# A nanobody loop against a sponge cathepsin L

An exposed protein strand poses a mixed chemical problem: its backbone needs well-aligned hydrogen-bond partners, while its nonpolar side chains need a close-fitting cover. The site considered here, on cathepsin L from Geodia barretti, combines strands with adjoining loops, and the binder is a nanobody. All structures and binding effects are computed, so however plausible, they remain unmeasured.

Target sequence: MSGSVAVPTGDEKELQAAVASVGPVAVAVDGRNKAFRYYSSGVYDASRCSSSNIQHAMVVTGYGTFSGKDYWLVKNSWGSHWGMEGYILMSRNQYNQCGIATDASYPTL

Starting nanobody: QVQLVESGGGLVQAGGSLKVSCAASGRTFSTYDMAWFRQAPGKEREFVSGINRDGSTYYADSVKGRFTISRDNTKNTVSLQMDSLKPEDTAVYYCAASNLHGGKLFKAPFFEYWGQGTQVTVSS

Co-folded model of the target and the binder:
Amino acid sequence: MSGSVAVPTGDEKELQAAVASVGPVAVAVDGRNKAFRYYSSGVYDASRCSSSNIQHAMVVTGYGTFSGKDYWLVKNSWGSHWGMEGYILMSRNQYNQCGIATDASYPTL
Amino acid sequence: QVQLVESGGGLVQAGGSLKVSCAASGRTFSTYDMAWFRQAPGKEREFVSGINRDGSTYYADSVKGRFTISRDNTKNTVSLQMDSLKPEDTAVYYCAASNLHGGKLFKAPFFEYWGQGTQVTVSS
């Protein structure tokens, strides 16, 4: 089976529904900020990233709330000692921050 | 927001049993994944056992077959029955809660809420 389902562009509620129903969802974000490169813990909240100029591919595997901040659980490809065990908690429901929901998709059977 | 209070710790002889419990206050206990972690002096906090909101259970290899986790959503408690205790099980046991959906990550940084801990001491 080949094909994919695109999450409606920028729609974080539909991204959440997709993650809840199918699990991993492929995304791309604006990962150019040095704060992203040096991320170590906590909910990443970068006011200066683009929601449209997205170039760094990652996988959203979950979501939740930490210290009152909604987040996406996003798996990076830079090894387990980057970020939180190889993951980053990216702001969720903050105006499609860094383009997390701009080009989100998952495969179909 | 949830507050967690552990109880049931104490001194027990090797080979004995002990049950620790965690009482949760606040609404929506049933929406949290729950876990027990432990920390021995001079060591890092380590995962012991977890129980998801759907009832699925998980155990560290070092405790499989000896420990049993359970939850009671009507009493807002999670319990850890510890059998065949060994001196190396001596630690402060912490109850922890997470509202993470997806990803079965039983690592301390992913848990937002923590109790104050209860001491378990296993004498030889």
């Amino acid at each position: 089976m080949s094909g994919s389902v695109a999450v409606p562009t920028g729609d974080e509620k539909e991204l959440q529904a997709a993650v809840a129903s199918v699990g991993p969802v492929a995304v791309a974000v604006d990962g150019r900020n040095k704060a992203f490169r040096y991320y170590s813990s906590g909910v990443y909240d970068a006011s200066r990233c683009s929601s449209s100029n997205i170039q760094h591919a990652m996988v959203v595997t979950g979501y939740g709330t930490f210290s009152g901040k909604d987040y996406w659980l996003v798996k990076n490809s830079w090894g387990s000692h980057w970020g939180m065990e190889g993951y980053i908690l990216m702001s969720r429901n903050q105006y499609n921050q860094c383009g997390i929901a701009t080009d989100a998709s998952y495969p179909t059977l | 927001q949830v507050q967690l209070v552990e109880s049931g710790g104490g001194l027990v002889q090797a080979g004995g049993s002990l049950k620790v419990s965690c009482a949760a206050s606040g609404r929506t206990f049933s929406t949290y994944d729950m876990a027990w972690f432990r920390q021995a002096p001079g060591k890092e906090r380590e995962f012991v056992s977890g129980i998801n909101r759907d009832g699925s259970t998980y155990y560290a290899d070092s405790v499989k077959g000896r420990f049993t986790i359970s939850r009671d959503n009507t009493k807002n408690t999670v319990s850890l029955q510890m059998d065949s205790l060994k001196p190396e099980d001596t630690a402060v046991y912490y109850c922890a809660a997470s509202n993470l959906h997806g990803g079965k990550l039983f690592k301390a940084p992913f848990f937002e809420y923590w109790g104050q801990g209860t001491q378990v001491t296993v004498s030889s």

Numbering is sequential along each chain and follows no antibody scheme. The nanobody initially binds through its third complementarity-determining loop, CDR3. Its Asn99, Leu100 and His101 follow the target strand around Tyr63 and Thr65, Leu105 and Phe110 cover a patch around target Leu73 and Tyr87, and Glu112 reaches target Phe66 and Ser67. Each round makes substitutions in the binder and compares the result with the parent, the best design so far.

## The strand and the neighbouring patch

Round 1 puts phenylalanine in place of Asn99 and aspartate in place of Gly103, and is predicted to impair binding. Asn99 hydrogen-bonds to the backbone of target Thr65, which a phenyl ring cannot do, and Phe99 only grazes the strand. Asp103 gains hydrogen bonds to target Thr61 and Tyr87, apparently too little compensation. The parent stays.

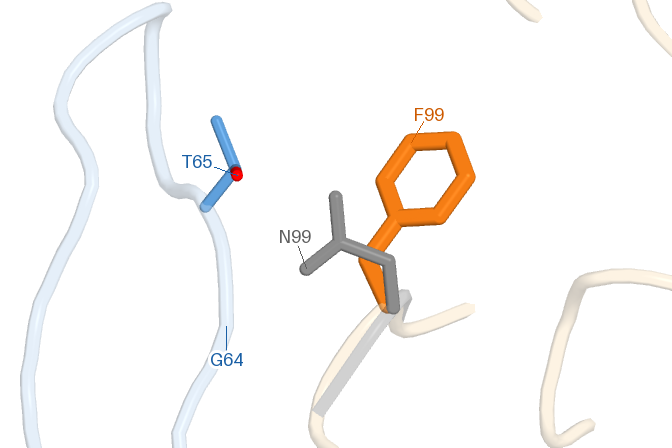
Phenylalanine in place of Asn99 near target Gly64 and Thr65, with the old side chain gray, the new one orange and target residues blue. Dashes in these pictures mark polar contacts in a single prediction; some don't hold up in repeat predictions, and the text doesn't count them.

With glutamine in place of Phe110 and aspartate in place of Phe111, computed binding goes down sharply in round 2. No reliable pose emerges, and the pair is dropped. Phe110 lies against target Leu73, Met84, Glu85, Tyr87 and Leu89, whereas Phe111 just brushes Phe66. Losing the ring that covers this largely nonpolar patch is the likelier cause.

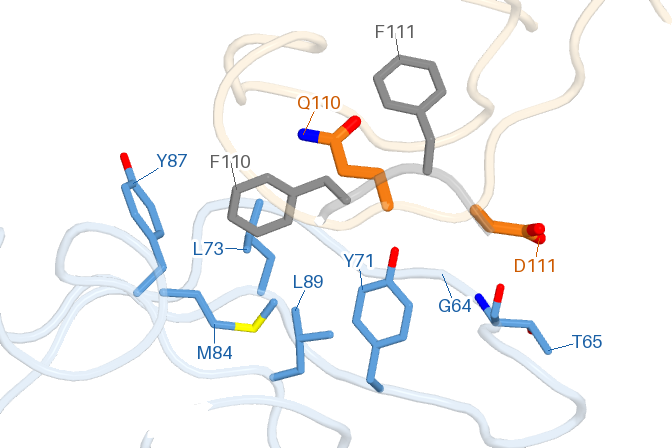
Glutamine in place of Phe110 and aspartate in place of Phe111, with target Leu73, Met84, Tyr87 and Leu89.

Round 3, with leucine in place of Gly103 and serine in place of Phe110, is far inferior by the score and is set aside. The complex again cannot be modelled with confidence. Serine is probably too small and polar to cover the patch, though leucine may also disturb the loop.

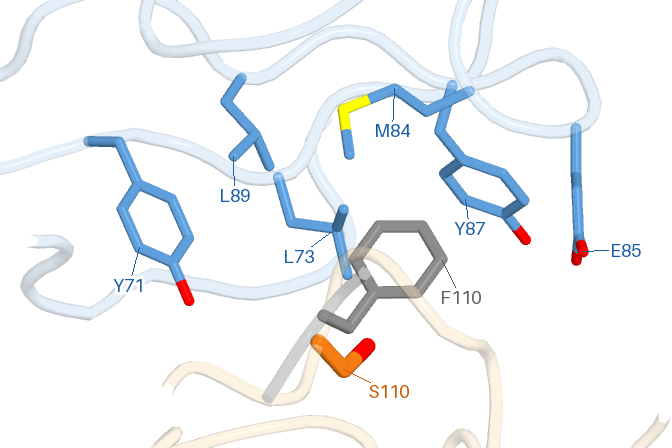
Serine in place of Phe110, with target Leu73, Met84, Glu85, Tyr87 and Leu89.

## The contacts at target Thr61 and Thr65

Aspartate in place of Asn99 and proline in place of Gly103 are predicted to improve binding in round 4. Asp99 keeps a hydrogen bond to the target Thr65 backbone, though it packs less closely. Pro103 rests on target Thr61 and Leu73, which glycine hardly reached, and its ring may also stiffen the loop. Leu100 loses contact with target Tyr63, and Phe110 with Leu89, but the pair is carried forward.

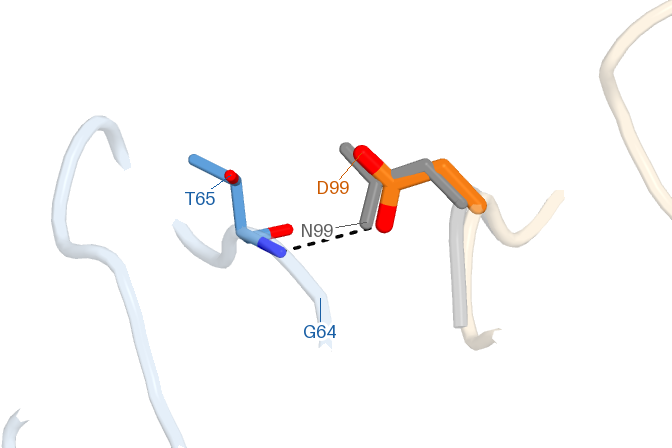
Aspartate in place of Asn99, beside target Gly64 and Thr65.

Round 5 tries asparagine in place of Asp99 and threonine in place of Pro109, and computed binding is essentially unchanged. Asn99 recovers its packing on target Thr65, and Thr109 settles against Met84, which proline only skimmed. More contact need not mean a better design, and the parent is retained.

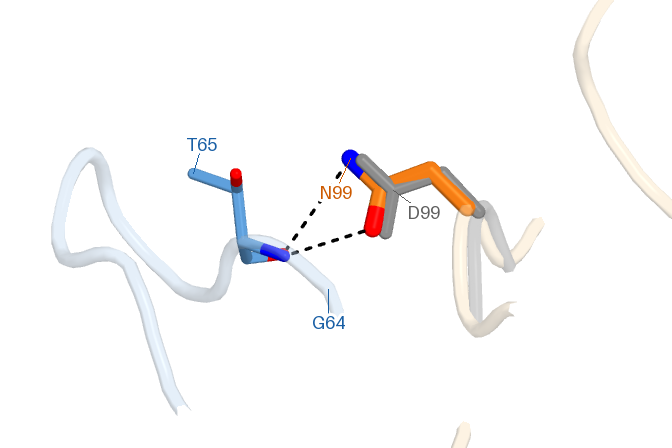
Asparagine in place of Asp99, beside target Gly64 and Thr65.

Lysine in place of His101 and arginine in place of Phe110, in round 6, are predicted to diminish binding greatly. There is no dependable pose, and neither is kept. His101 lies on target Tyr63 while their backbones pair, and Phe110 covers the patch. Flexible, charged chains plausibly make poor replacements for these flat rings.

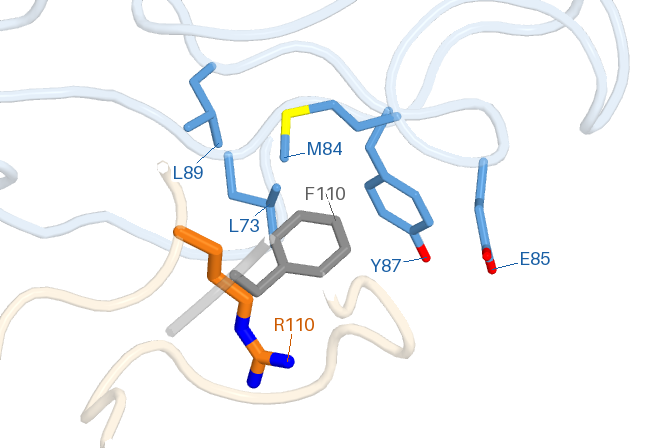
Arginine in place of Phe110, with target Leu73, Met84, Glu85, Tyr87 and Leu89.

Round 7 introduces leucine in place of Ser98 and asparagine in place of Asp99, and computed binding goes up. Leu98 lightly touches target Tyr71, where serine had no lasting contact. Asn99 now pairs backbone to backbone with target Thr65 and also bonds to its side chain, while Leu100 regains Tyr63. Since asparagine brought no net gain in round 5, leucine may help position this stretch, but it is not tested alone. This becomes the parent.

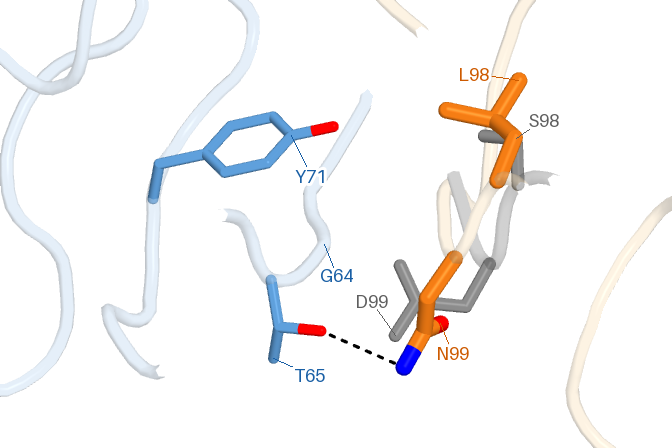
Leucine in place of Ser98 and asparagine in place of Asp99, with target Gly64, Thr65 and Tyr71.

## The middle of CDR3

In round 8, serine in place of Gly102 and tyrosine in place of Leu105 give a design far inferior by the score. Ser102 adds a hydrogen bond to the target Thr61 backbone, and Tyr105 keeps leucine's packing on Leu73 and Tyr87 while bonding to the latter. Phe110 also picks up Leu73. However, Pro103 loses both Thr61 and Leu73, suggesting that the additions distort the turn. The parent stands.

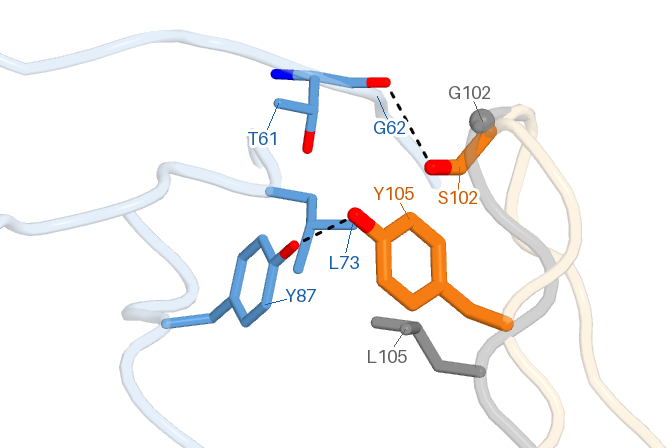
Serine in place of Gly102 and tyrosine in place of Leu105, with target Thr61, Gly62, Leu73 and Tyr87.

Serine in place of Asn99 and tyrosine in place of His101 are predicted to impair binding in round 9, and are discarded. Tyr101 reproduces histidine's contacts with target Tyr63. The shorter Ser99 still bonds to the Thr65 backbone but loses the backbone pairing and the bond to its side chain, and Phe110 slips off target Tyr87. These losses may explain the decline.

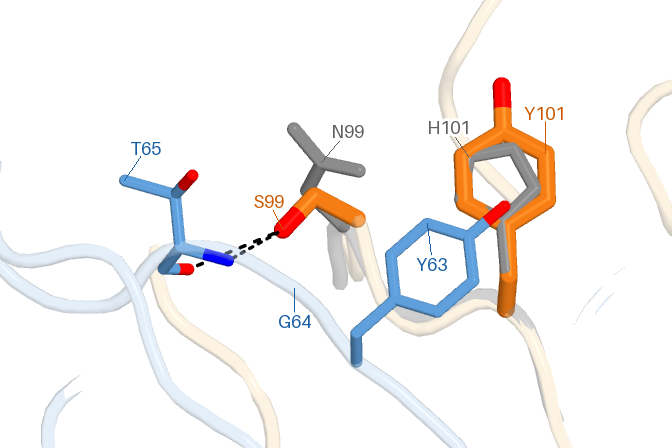
Serine in place of Asn99 and tyrosine in place of His101, with target Tyr63, Gly64 and Thr65.

Computed binding goes down in round 10, with phenylalanine in place of Pro103 and leucine in place of Phe111. Phe103 gains a backbone hydrogen bond to target Thr61 and leans on Tyr87, but gives up proline's packing on Thr61 and Leu73. Leu111 remains marginal to target Phe66. The compact proline seems the better fit, and it stays.

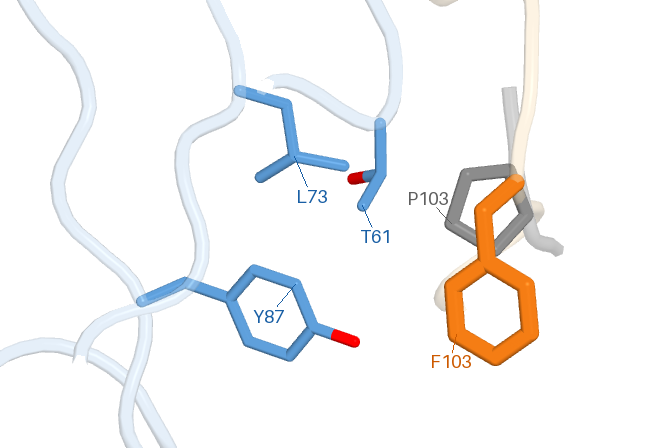
Phenylalanine in place of Pro103, with target Thr61, Leu73 and Tyr87.

## The surface around target Met84

Round 11 combines isoleucine in place of Gly102 with proline in place of Phe110, and is predicted to diminish binding severely. No trustworthy pose is found, so the parent remains. A branched residue may not suit the backbone shape that glycine allows beside target Thr61 and Gly62, and proline lacks the reach to span Met84, Glu85 and Tyr87.

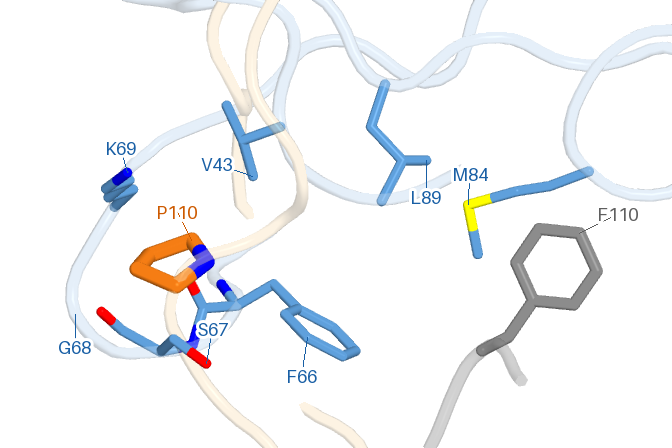
Proline in place of Phe110, overlaid on the parent's pose, with target Phe66, Met84 and Leu89.

With histidine in place of Asn99 and proline in place of Phe110, round 12 is also far inferior by the score. His99 keeps the backbone pairing with target Thr65 but loses the bond to its side chain. Pro110 touches Met84 and Leu89 while abandoning Glu85 and Tyr87, and Leu105 leaves target Leu73. Although the backbones of binder Lys107 and Ala108 gain bonds to Glu85, the patch appears less well covered. Neither substitution is kept.

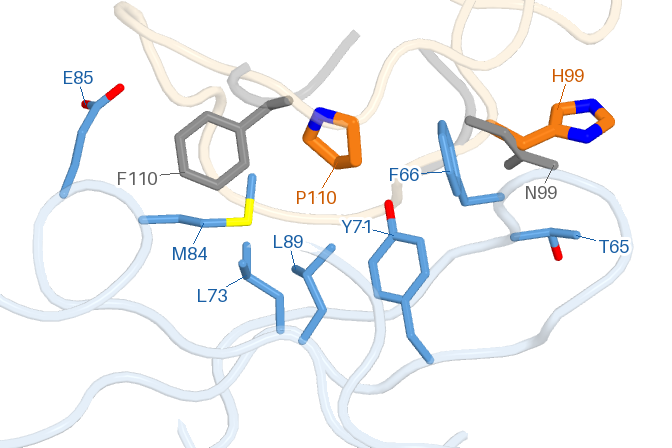
Histidine in place of Asn99 and proline in place of Phe110, with target Thr65, Leu73, Met84, Glu85 and Leu89.

## The Ser67 loop and the adjoining strands

Round 13 places asparagine in place of Asp33 and aspartate in place of Glu112, a pair predicted to boost binding. Position 33, in CDR1, makes no persistent target contact with either residue. Asp112 keeps glutamate's packing on target Phe66 and its bond to the Ser67 backbone, and adds a bond to the serine side chain, so the shorter acid may be better placed.

Meanwhile, Asn99 trades its bond to the target Thr65 side chain for another to that backbone, and its own backbone bonds to Tyr71. Leu105 loses target Tyr87. Both substitutions pass into the new parent, their separate contributions unresolved.

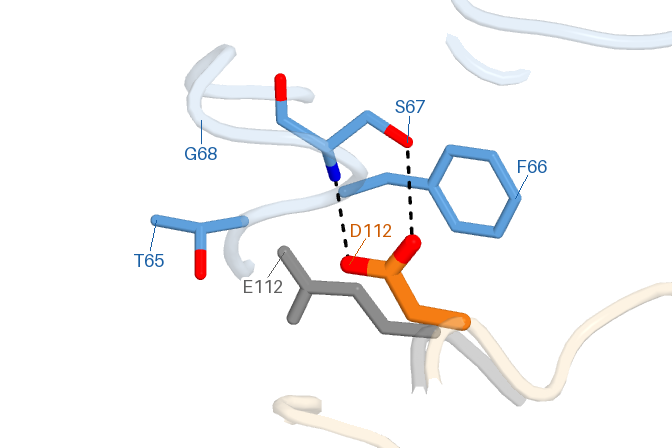
Aspartate in place of Glu112, with target Thr65, Phe66, Ser67 and Gly68.

Histidine in place of Asn99 and phenylalanine in place of Leu105 send computed binding down in round 14. His99 preserves the hydrogen bonds and adds packing on target Gly64, while Phe105 reaches Tyr87 as well as Leu73. The only loss is between Phe110 and target Glu85, so the contacts do not readily explain the result. The parent is kept.

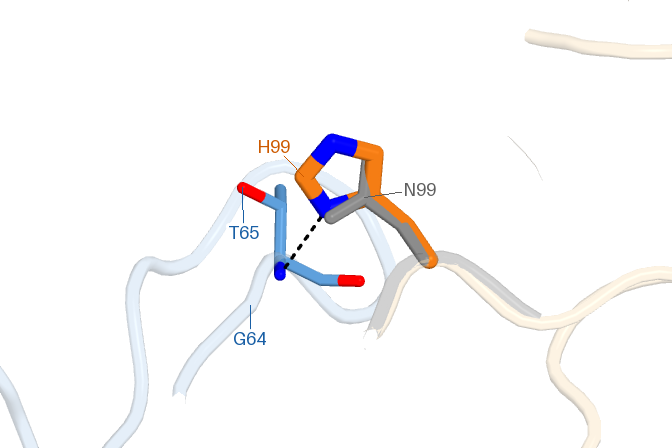
Histidine in place of Asn99, beside target Gly64 and Thr65.

Round 15, with arginine in place of Leu100 and asparagine in place of Asp112, is predicted to impair binding severely and is not carried forward. Its pose is uncertain. Leu100 nestles among target Gly62, Tyr63, Tyr71 and Leu73, where a charge would probably be costly to bury. Asparagine may also weaken the bonds to Ser67.

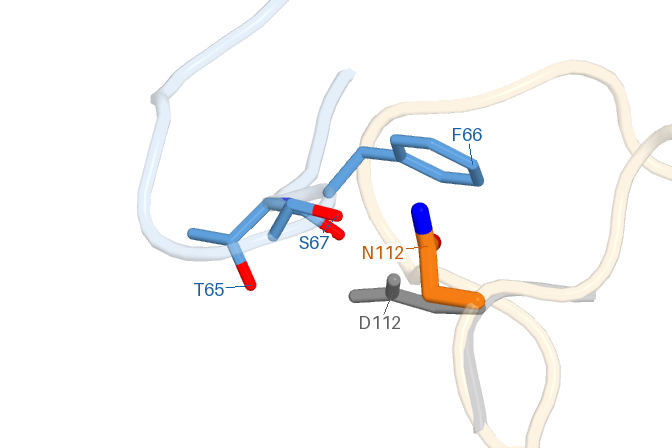
Asparagine in place of Asp112, overlaid on the parent's pose, with target Thr65, Phe66 and Ser67.

## The surface around target Leu73

For phenylalanine in place of Leu98 and alanine in place of Leu105, computed binding goes down steeply in round 16. Without a credible pose, the cause is open: alanine may be too short to cover target Leu73, or phenylalanine may crowd the loop's base near Tyr71. Both leucines stay.

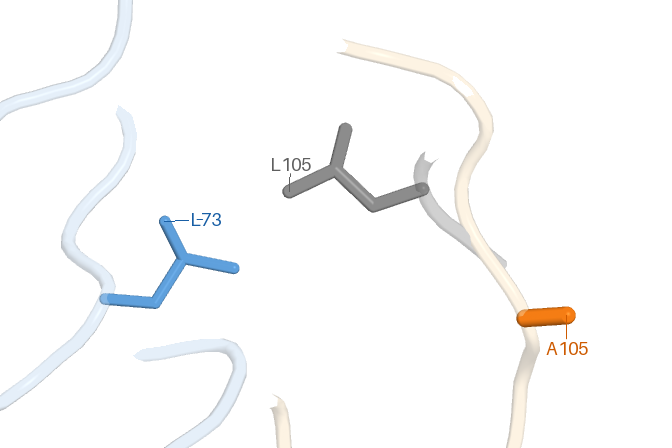
Alanine in place of Leu105, overlaid on the parent's pose, with target Leu73.

Tyrosine in place of Phe110 and leucine in place of Phe111 make round 17 far inferior by the score. No convincing pose results, and the parent holds. Leu111 was compatible with a pose in round 10, which casts suspicion on tyrosine. Its hydroxyl may find neither room nor a partner among target Leu73, Met84 and Leu89.

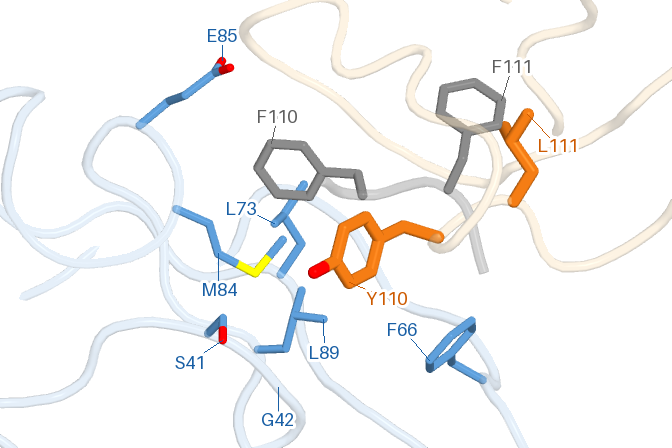
Tyrosine in place of Phe110 and leucine in place of Phe111, with target Phe66, Leu73, Met84 and Leu89.

Round 18 pairs lysine in place of His101 with tyrosine in place of Phe110, and is predicted to diminish binding greatly. It too lacks a secure pose and is dropped. This supports the suspicion about the hydroxyl, although lysine also removes the ring lying on target Tyr63.

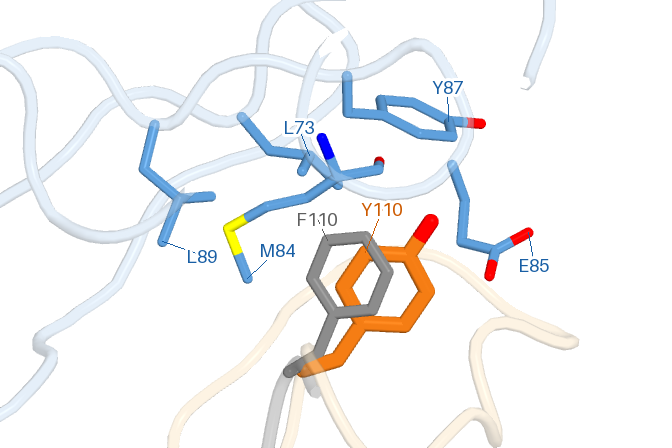
Tyrosine in place of Phe110, overlaid on the parent's pose, with target Leu73, Met84, Glu85, Tyr87 and Leu89.

In round 19, with tryptophan in place of Leu105 and tyrosine in place of Asp112, computed binding goes far down. Trp105 leaves target Leu73 for Glu85 and Tyr87, and Phe110 loses Glu85, suggesting crowding. Tyr112 still rests on target Phe66 but forfeits the hydrogen bonds to Ser67. The parent is unchanged.

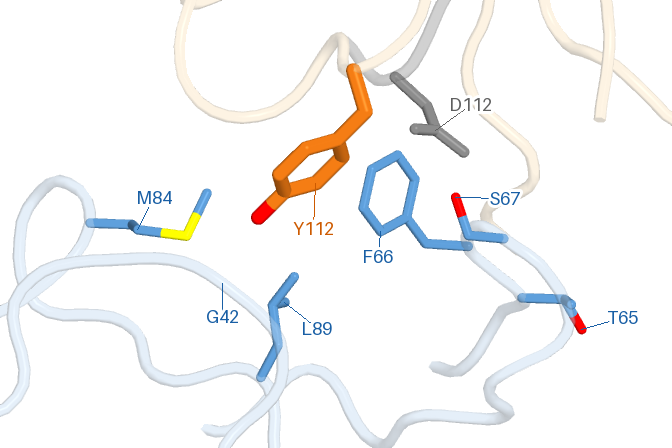
Tyrosine in place of Asp112, with target Thr65, Phe66, Ser67 and Met84.

## What the target asks of a binder

The best design overall comes from round 13. It differs from the start by Asn33, Leu98, Pro103 and Asp112, and is predicted to bind far better, with a confidently modelled interface.

Final nanobody: QVQLVESGGGLVQAGGSLKVSCAASGRTFSTYNMAWFRQAPGKEREFVSGINRDGSTYYADSVKGRFTISRDNTKNTVSLQMDSLKPEDTAVYYCAALNLHGPKLFKAPFFDYWGQGTQVTVSS

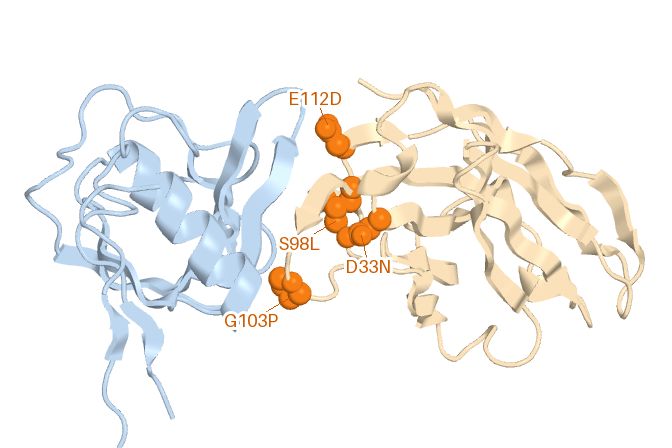
The final complex, with the target pale blue, the binder pale orange and the side chains that differ from the start as orange spheres.

Because substitutions come in pairs, individual preferences are inferences. Along the target strand, the predictions favor a compact polar residue at binder position 99, asparagine or possibly aspartate, bonding to Thr65. They favor leucine at 100 against Tyr71 and Leu73, and a ring at 101 on Tyr63. Leu98, Gly102 and Pro103 may help shape this stretch, with proline also covering target Thr61 and Leu73.

On the nonpolar patch, the predictions favor leucine at binder position 105 and, most consistently, phenylalanine at 110: every design replacing that ring fares far worse, even with tyrosine. At the rim, they favor a short acid at 112 bonding to target Ser67. They argue against charge at 100 or 110, against aromatic bulk or a very small residue at 105, and against gaining hydrogen bonds at the expense of existing packing.